# Substitutions in an antibody Fv against a legume B3 domain

The target, a TF-B3 domain-containing protein from Fabaceae (possibly a single domain of it): MWGYSTNLMLYDDPWKIKKVLEQSDIDRSSRLMLDKKLVEDLVLPVLNAKDDDLVKGTEVKIWDIETNSMHILKLKRWSSSGSYVFINGWVRDFVTRKGLQKGDEIGLHWDQYNQRFDFSVLRAFKN

The starting antibody Fv: VH: EVTLKESGPALVKPTQTLTLTCTFSGFSSSINAISGGWIRQPPGKALEWLANIWVINQKDYNPSLKNRLTISKDTSKNQVVLTMTNMDPVDTATYYCARLFARFLLVWGQGTMVTVSS VL: DIQMTQSPSSLSASVGDRVTITCLASEDINLRLAWYQQKPGKAPKLLIYAASYLGSGVPSRFSGSGSGTDYTLTISSLQPEDFATYYCQQGRREPLTFGGGTKVEIK

Co-folded model of the target and the binder:
């Protein structure tokens, strides 16, 4: 489910971009597929990327706040579907390194001060 | 650098409720949220996972203890709180809090020894 | 629940020895395994995560390997500061479960 937390909090939920991982996000296809509207509303405006950059893929800094580590992925729009994906290291740097699995929920948010996206596991899948 | 410190009573009587607090320091410099967990270790025994609380306040409990455990967080104080009801001498252990790294336990507190006896 | 069986339960070794500790999961945990070091009176410290990744500041003499149900922690050349109890932990699913521990003592 994409969206905010609706829990009672003193301030807005910073994790505006959320995804419950699907099997295809875990497989060796090495990509994270993102909701098109979320990318267009929340990612593209902060990247200043042109259309050519999205077709070829543009580098995006991802900071893992759990390990204090920087990872570089590439955001690309697939021409056939218009879908947006993070590629070039998604499986290596996140799935394998963090032991992610189908049903885990991950979050991203833009850190304006550090000019990067922050990444966290928001909750683990429970069966 | 993130550090964690447990606080709570050193001695609890049987049937009483234990409340432990884990304070995170050097963490949450802005809008970032906390994911944490609790683990215990009876004297001379192996580690036992108790509970996790995730960034979005989802909670996971060890099913063998889930009716006795409550985990919560107080983001205004950078704290994670564990409550365990109906304490028994077999619950005597060192209790640790930890910061989650997905399903691994990245940073541990120093631990607090809780003895349950009359 | 996934049971983790650790062996040996204890071992004695000399400084400079190669030490191997094994951990068996009751089912496939697909590399979701961590190793922790615990010295007497201290909290555990993360050594290895995701079966083979070194934790921050962990010396390169520590290594992890394995797949499926079978995992190994290796210390290539034991140092005096390495005597401790070592625990494996599966991160495949809750409840998170630990091995029984391996106490490494200096001969």
């Amino acid at each position: 489910m994409w969206g905010y937390s609706t829990n009672l909090m003193l301030y807005d939920d910073p994790w505006k971009i959320k995804k419950v991982l699907e099997q295809s996000d875990i497989d060796r296809s090495s990509r994270l597929m993102l909701d098109k509207k979320l990318v267009e509303d929340l990612v593209l405006p902060v990247l200043n990327a042109k259309d050519d950059d999205l077709v070829k893929g543009t580098e995006v800094k991802i900071w893992d706040i759990e390990t204090n580590s920087m990872h570089i992925l590439k955001l690309k729009r697939w021409s056939s579907s218009g879908s947006y994906v993070f590629i070039n290291g998604w499986v290596r740097d996140f799935v394998t390194r963090k032991g992610l699995q189908k049903g885990d929920e991950i979050g991203l948010h833009w850190d304006q001060y550090n000019q990067r996206f922050d990444f966290s596991v928001l909750r683990a899948f429970k069966n | 650098e993130v550090t964690l410190k447990e606080s709570g009573p050193a001695l609890v009587k049987p049937t009483q409720t234990l409340t432990l607090t884990c304070t995170f320091s050097g963490f949450s410099s802005s809008i970032n949220a906390i994911s944490g967990g609790w683990i215990r270790q009876p004297p001379g025994k192996a580690l036992e996972w108790l509970a996790n609380i995730w960034v979005i306040n989802q909670k996971d409990y060890n099913p063998s203890l889930k009716n006795r455990l409550t985990i919560s967080k107080d983001t205004s104080k950078n704290q994670v709180v564990l409550t365990m009801t109906n304490m028994d001498p077999v619950d005597t252990a060192t209790y640790y809090c930890a910061r989650l790294f997905a399903r691994f336990l990245l940073v541990w507190g120093q631990g607090t020894m809780v003895t349950v006896s009359s | 629940d996934i049971q983790m069986t650790q062996s040996p339960s204890s071992l004695s070794a000399s400084v400079g020895d190669r030490v191997t500790i094994t951990c068996l999961a009751s089912e496939d945990i697909n590399l979701r395994l961590a190793w922790y070091q615990q010295k007497p009176g201290k909290a555990p410290k993360l050594l290895i995560y995701a079966a083979s990744y070194l934790g921050s500041g962990v010396p390169s003499r520590f290594s992890g390997s394995g797949s499926g149900t079978d995992y190994t922690l290796t210390i290539s050349s034991l140092q005096p500061e390495d005597f401790a109890t070592y625990y494996c932990q599966q991160g495949r699913r809750e409840p998170l479960t630990f091995g029984g521990g391996t106490k490494v003592e200096i001969k």

Residues are numbered sequentially along each chain, without an antibody scheme. Binder residues are marked heavy or light, and all others belong to the target. Every structure and binding outcome here was computed, not measured.

The site combined strand, loop and helix. Heavy CDR-H2 lay along V121 to K126, while CDR-H3 reached the I65 to T67 loop, K98 and D104. The light chain covered helical T96 and R97 and the following loop, G99 to Q101. Each round was compared with the parent, the best design up to that point.

## Round 1: heavy R99->N / light R32->L

This pair came out far behind the starting design in the prediction. Both arginines had hydrogen-bonded to target backbone, heavy R99 at I65 and light R32 at G99 and L100. Asparagine has a shorter reach, and leucine's side chain cannot hydrogen-bond. Either could have mattered, but the variant had no reliable pose to inspect.

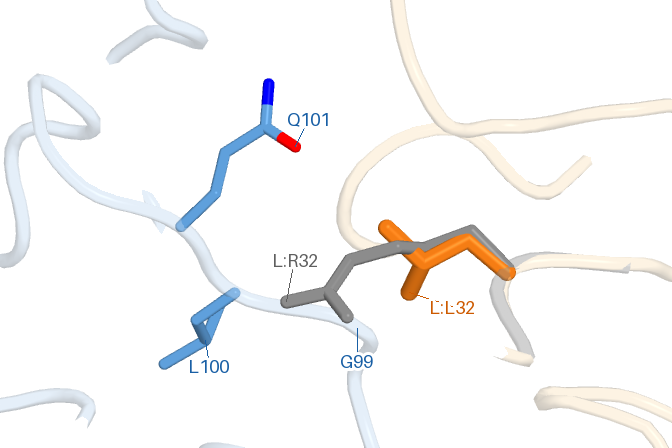
Light R32->L, overlaid on the parent's pose near G99, L100 and Q101, with the old side chain gray, the new one orange and target residues blue. The close-ups each come from a single predicted structure, whose polar contacts are dashed; the text goes by what most predictions agree on, which may be fewer bonds.

## Round 2: heavy I56->L / heavy R99->Y

Predicted binding was stronger, and this variant became the parent. Heavy L56 retained isoleucine's packing against L122 and R123, reached K18, and formed a backbone-to-backbone hydrogen bond with L122. Leucine branches farther from the main chain, which may have let CDR-H2 settle against the strand.

Heavy Y99 exchanged the bond to I65 for packing against E66. Elsewhere, heavy S29 met I65 and heavy I31 met W15, while heavy A102 lost its bond to E66 and heavy R103 its contact with A124. Neither substitution could be credited alone.

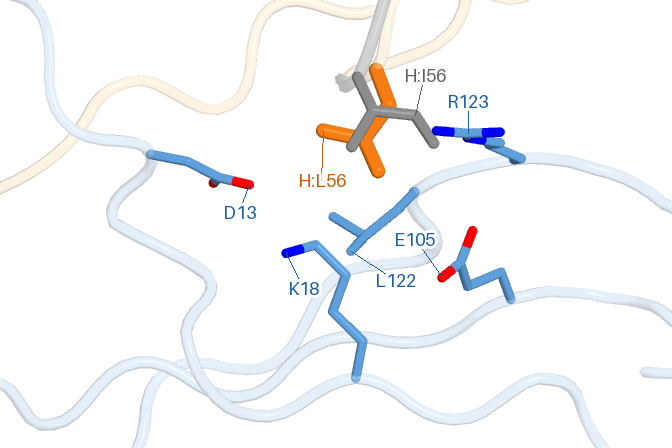
Heavy I56->L among D13, K18, E105, L122 and R123.

## Round 3: heavy A33->L / light Y49->W

The variant scored far below the parent. Heavy A33 in CDR-H1 had rested against I65, and light Y49, a framework residue, against R97. Both replacements added bulk where the surfaces already met, so crowding was plausible, although the complex could not be modelled with confidence.

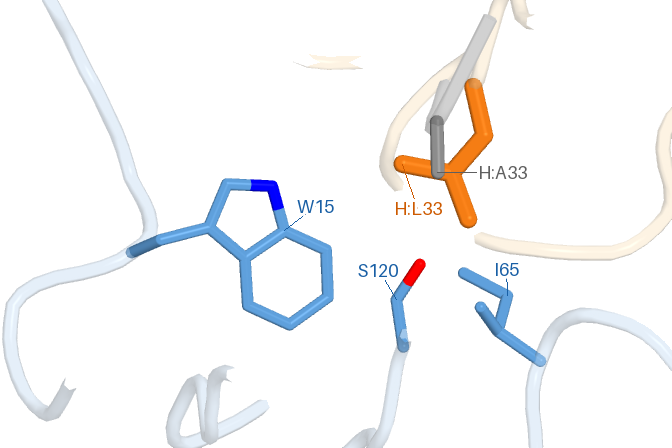
Heavy A33->L beside W15, I65 and S120.

## Round 4: heavy L56->E / light R92->M

These substitutions made predicted binding much weaker, and no dependable pose emerged. Heavy L56 had packed against K18, L122 and R123. Glutamate might seem suited to the two basic neighbours, but it would also put a charge beside hydrophobic L122. In CDR-L3, light R92 had hydrogen-bonded to Q101, and methionine is a poor polar partner.

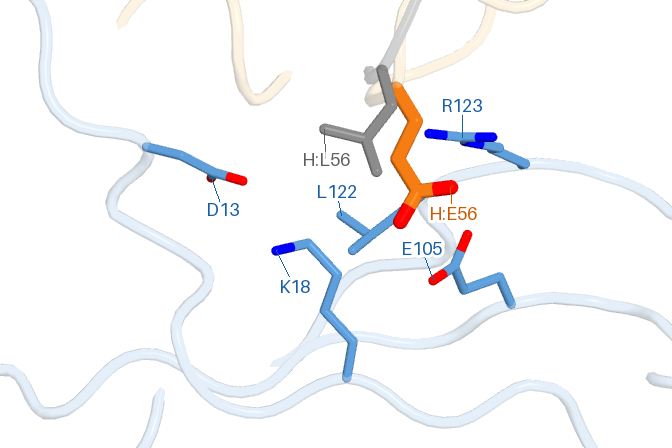
Heavy L56->E, overlaid on the parent's pose near K18, L122 and R123.

## Round 5: heavy Q58->W / light Y53->T

The prediction put this pair far behind the parent. Heavy Q58 had lain against R123 and hydrogen-bonded to the A124 backbone, a role that bulky tryptophan may not reproduce. Light Y53 in CDR-L2 had covered T96 and R97 with a ring much broader than threonine. Without a trustworthy pose, both explanations remained inferences.

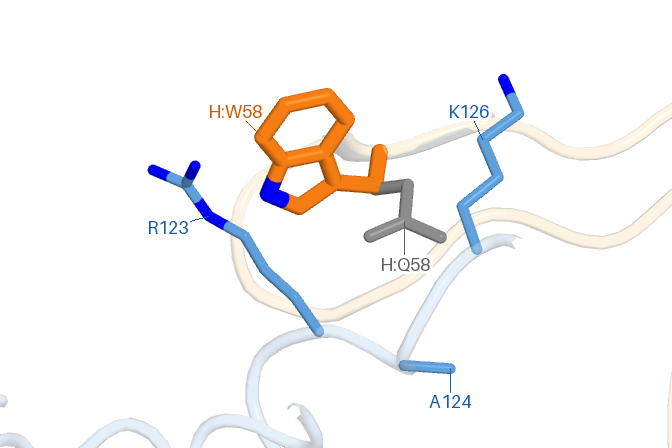
Heavy Q58->W, overlaid on the parent's pose near R123, A124 and K126.

## Round 6: heavy W54->Y / light Y53->T

This variant was predicted to bind far more weakly, and its placement was uncertain. Heavy W54 had spanned V121 through A124, a stretch that tyrosine's smaller ring would probably cover less fully. Light Y53->T again removed the ring over T96 and R97. Its presence in both rounds made it a suspect, though it was never tested alone.

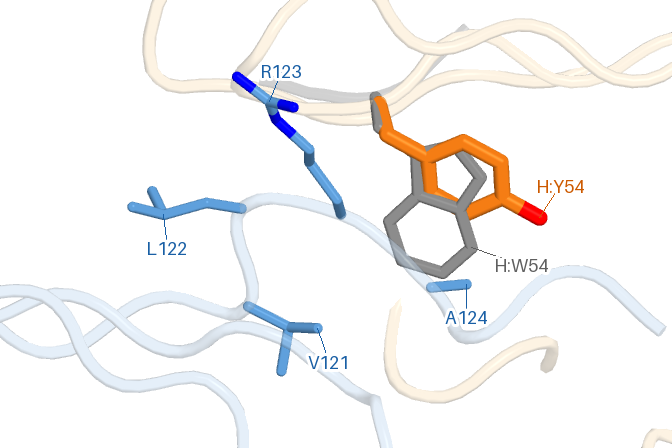
Heavy W54->Y, overlaid on the parent's pose along V121, L122, R123 and A124.

## Round 7: heavy L100->N / light R93->L

The pair scored far below the parent and gave no convincing pose. Heavy L100 had only grazed E66, and light R93 had made no consistent contact, so the interface did not explain the result. One or both may have supported the shape of the antibody's own loops.

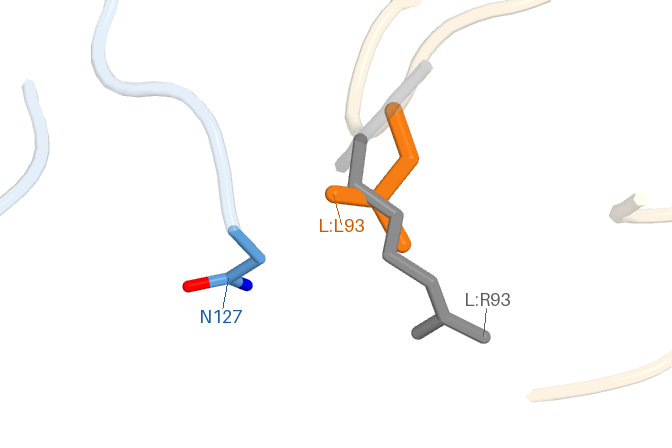
Light R93->L shown with N127.

## Round 8: heavy Y99->R / light Y49->F

This variant came out ahead in the prediction and became the parent, carrying heavy L56 forward as well. The restored heavy R99 gave up tyrosine's packing against E66 and recovered the hydrogen bond to the I65 backbone. Light F49 lay against R97 as tyrosine had, suggesting that this contact did not need the hydroxyl.

The backbones of heavy S30 and heavy A102 gained hydrogen bonds to D111 and E66, respectively, while heavy W54 lost contact with L122. The added polar bonds may explain the gain, but the two substitutions' shares could not be separated.

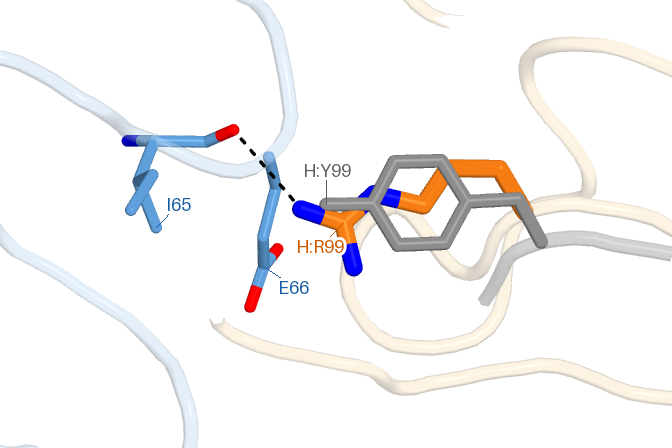
Heavy Y99->R beside I65 and E66.

## Round 9: heavy A33->W / heavy W54->Y

Predicted binding was far weaker than the new parent's. Where alanine had touched I65, heavy W33 met Y11, P14 and W15. Heavy I31 lost P14 and W15, and heavy S30 lost its backbone bond to D111, as though the large ring had displaced its CDR-H1 neighbours.

Heavy Y54 kept A124 but lacked tryptophan's contacts with V121 and R123. Heavy R103 regained packing against A124, which evidently did not compensate.

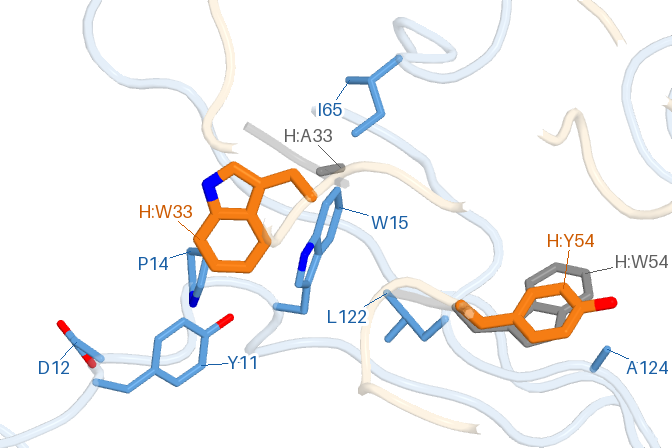
Heavy A33->W / heavy W54->Y with Y11, P14, W15, I65, L122 and A124.

## Round 10: heavy A102->W / light R32->K

The design fell far behind in the prediction, with no reliable pose. Heavy A102 had sat against K98 while its backbone bonded to E66, a close approach that probably left little room for tryptophan. Light K32 preserved the charge, but its single amine may not bridge the G99 and L100 backbone as arginine's guanidinium had.

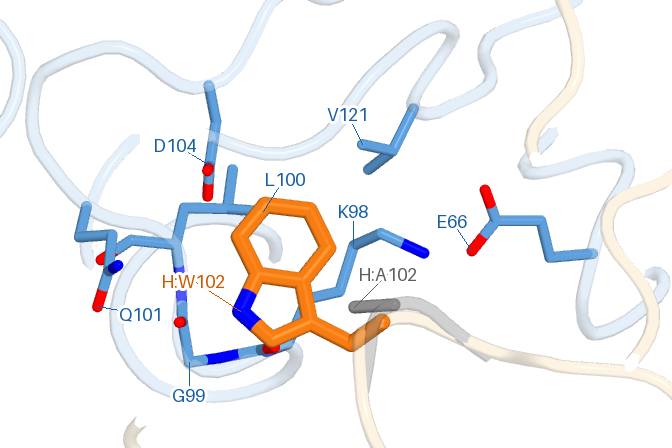
Heavy A102->W, overlaid on the parent's pose near E66, K98, G99 and L100.

## Round 11: heavy F101->R / light F49->M

This combination was predicted to bind much more weakly. Heavy F101 had packed against T67, R97 and K98, and light F49 against R97. Aromatic rings can lie along the long side chains of basic residues. The variant removed both rings and added a positive charge that R97 and K98 might repel, although its pose was too uncertain to show this.

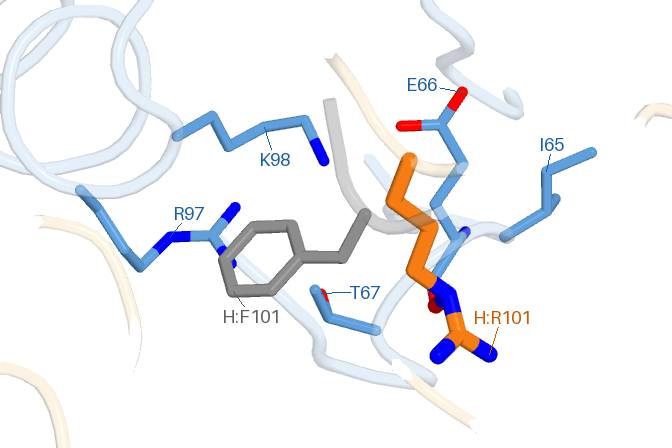
Heavy F101->R beside T67, R97 and K98.

## Round 12: heavy A102->E / light R32->W

The variant scored far below the parent and could not be placed confidently. Heavy E102 might have paired with K98, but it also brought bulk and negative charge near E66 and D104. Light W32 offered fewer hydrogen-bond donors than arginine for the G99 and L100 backbone. Either change could have been responsible.

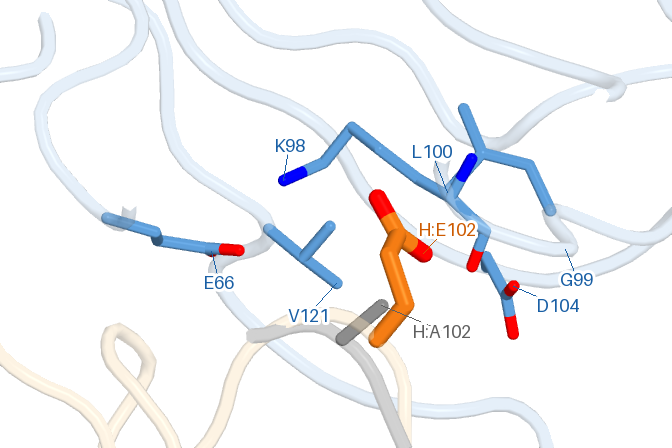
Heavy A102->E, overlaid on the parent's pose near E66, K98 and D104.

## Round 13: heavy S30->H / heavy R103->K

Predicted binding was weaker. Heavy S30 had hydrogen-bonded to D111 through both backbone and side chain, whereas histidine leaned against Y113 instead. Heavy K103 bonded to the F125 backbone in place of arginine's salt bridge with D104, and heavy F101 lost R97. Keeping the positive charge had not kept the salt bridge, and losing both aspartate partners probably outweighed the new contacts.

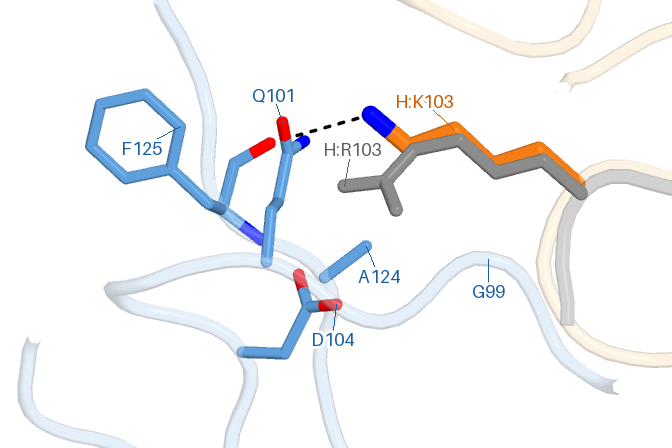
Heavy R103->K with Q101, D104, A124 and F125.

## Round 14: heavy I31->N / heavy A102->G

This pair came out far behind the parent in the prediction. Heavy N31 stayed against W15 and H109 and added a hydrogen bond to H109, but lost isoleucine's contact with P14. Heavy G102 kept the backbone bond to E66 but, lacking a methyl group, no longer touched K98. Heavy S30 also lost its backbone bond to D111. Reduced nonpolar packing, perhaps with a more flexible CDR-H3, seemed to cost more than the new bond supplied.

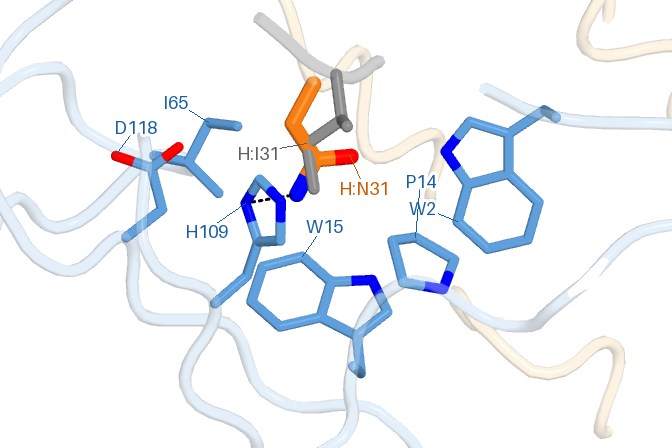
Heavy I31->N among P14, W15 and H109.

## The resulting design

The best design was the variant from round 8, which scored far above the start in the prediction. Because heavy position 99 had returned to arginine, its only net substitutions were heavy I56->L / light Y49->F. Its interface was modelled with confidence.

Its sequence: VH: EVTLKESGPALVKPTQTLTLTCTFSGFSSSINAISGGWIRQPPGKALEWLANIWVLNQKDYNPSLKNRLTISKDTSKNQVVLTMTNMDPVDTATYYCARLFARFLLVWGQGTMVTVSS VL: DIQMTQSPSSLSASVGDRVTITCLASEDINLRLAWYQQKPGKAPKLLIFAASYLGSGVPSRFSGSGSGTDYTLTISSLQPEDFATYYCQQGRREPLTFGGGTKVEIK

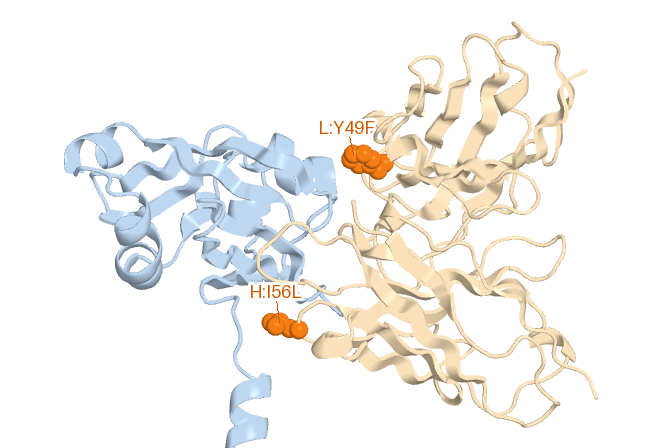
The whole complex, with the target pale blue, the binder pale orange, and heavy L56 and light F49 as orange spheres.

## What this target wants from a binder

Along V121 to A124, the predictions favored hydrophobic side chains combined with backbone pairing: a broad ring at heavy W54, and heavy V55 and L56 bonded to L122. Polar heavy Q58 and acidic heavy D60 extended this contact to K126. Around T96 to K98 they favored aromatic rings, at heavy F101, light F49 and light Y53.

Arginine was the preferred polar anchor: heavy R99 and light R32 for target backbone, heavy R103 for D104, and light R92 for Q101. Small residues suited the close approaches, with alanine at heavy 33 and 102 and serine at heavy 30, while nonpolar heavy I31 covered P14 and W15.

The predictions disfavored variants that enlarged those small residues, reduced heavy A102 to glycine, replaced the rings with much smaller or nonaromatic side chains, put polar or charged groups at packing positions, or substituted lysine for an anchoring arginine. Since all substitutions came in pairs, each single-position preference remained an inference.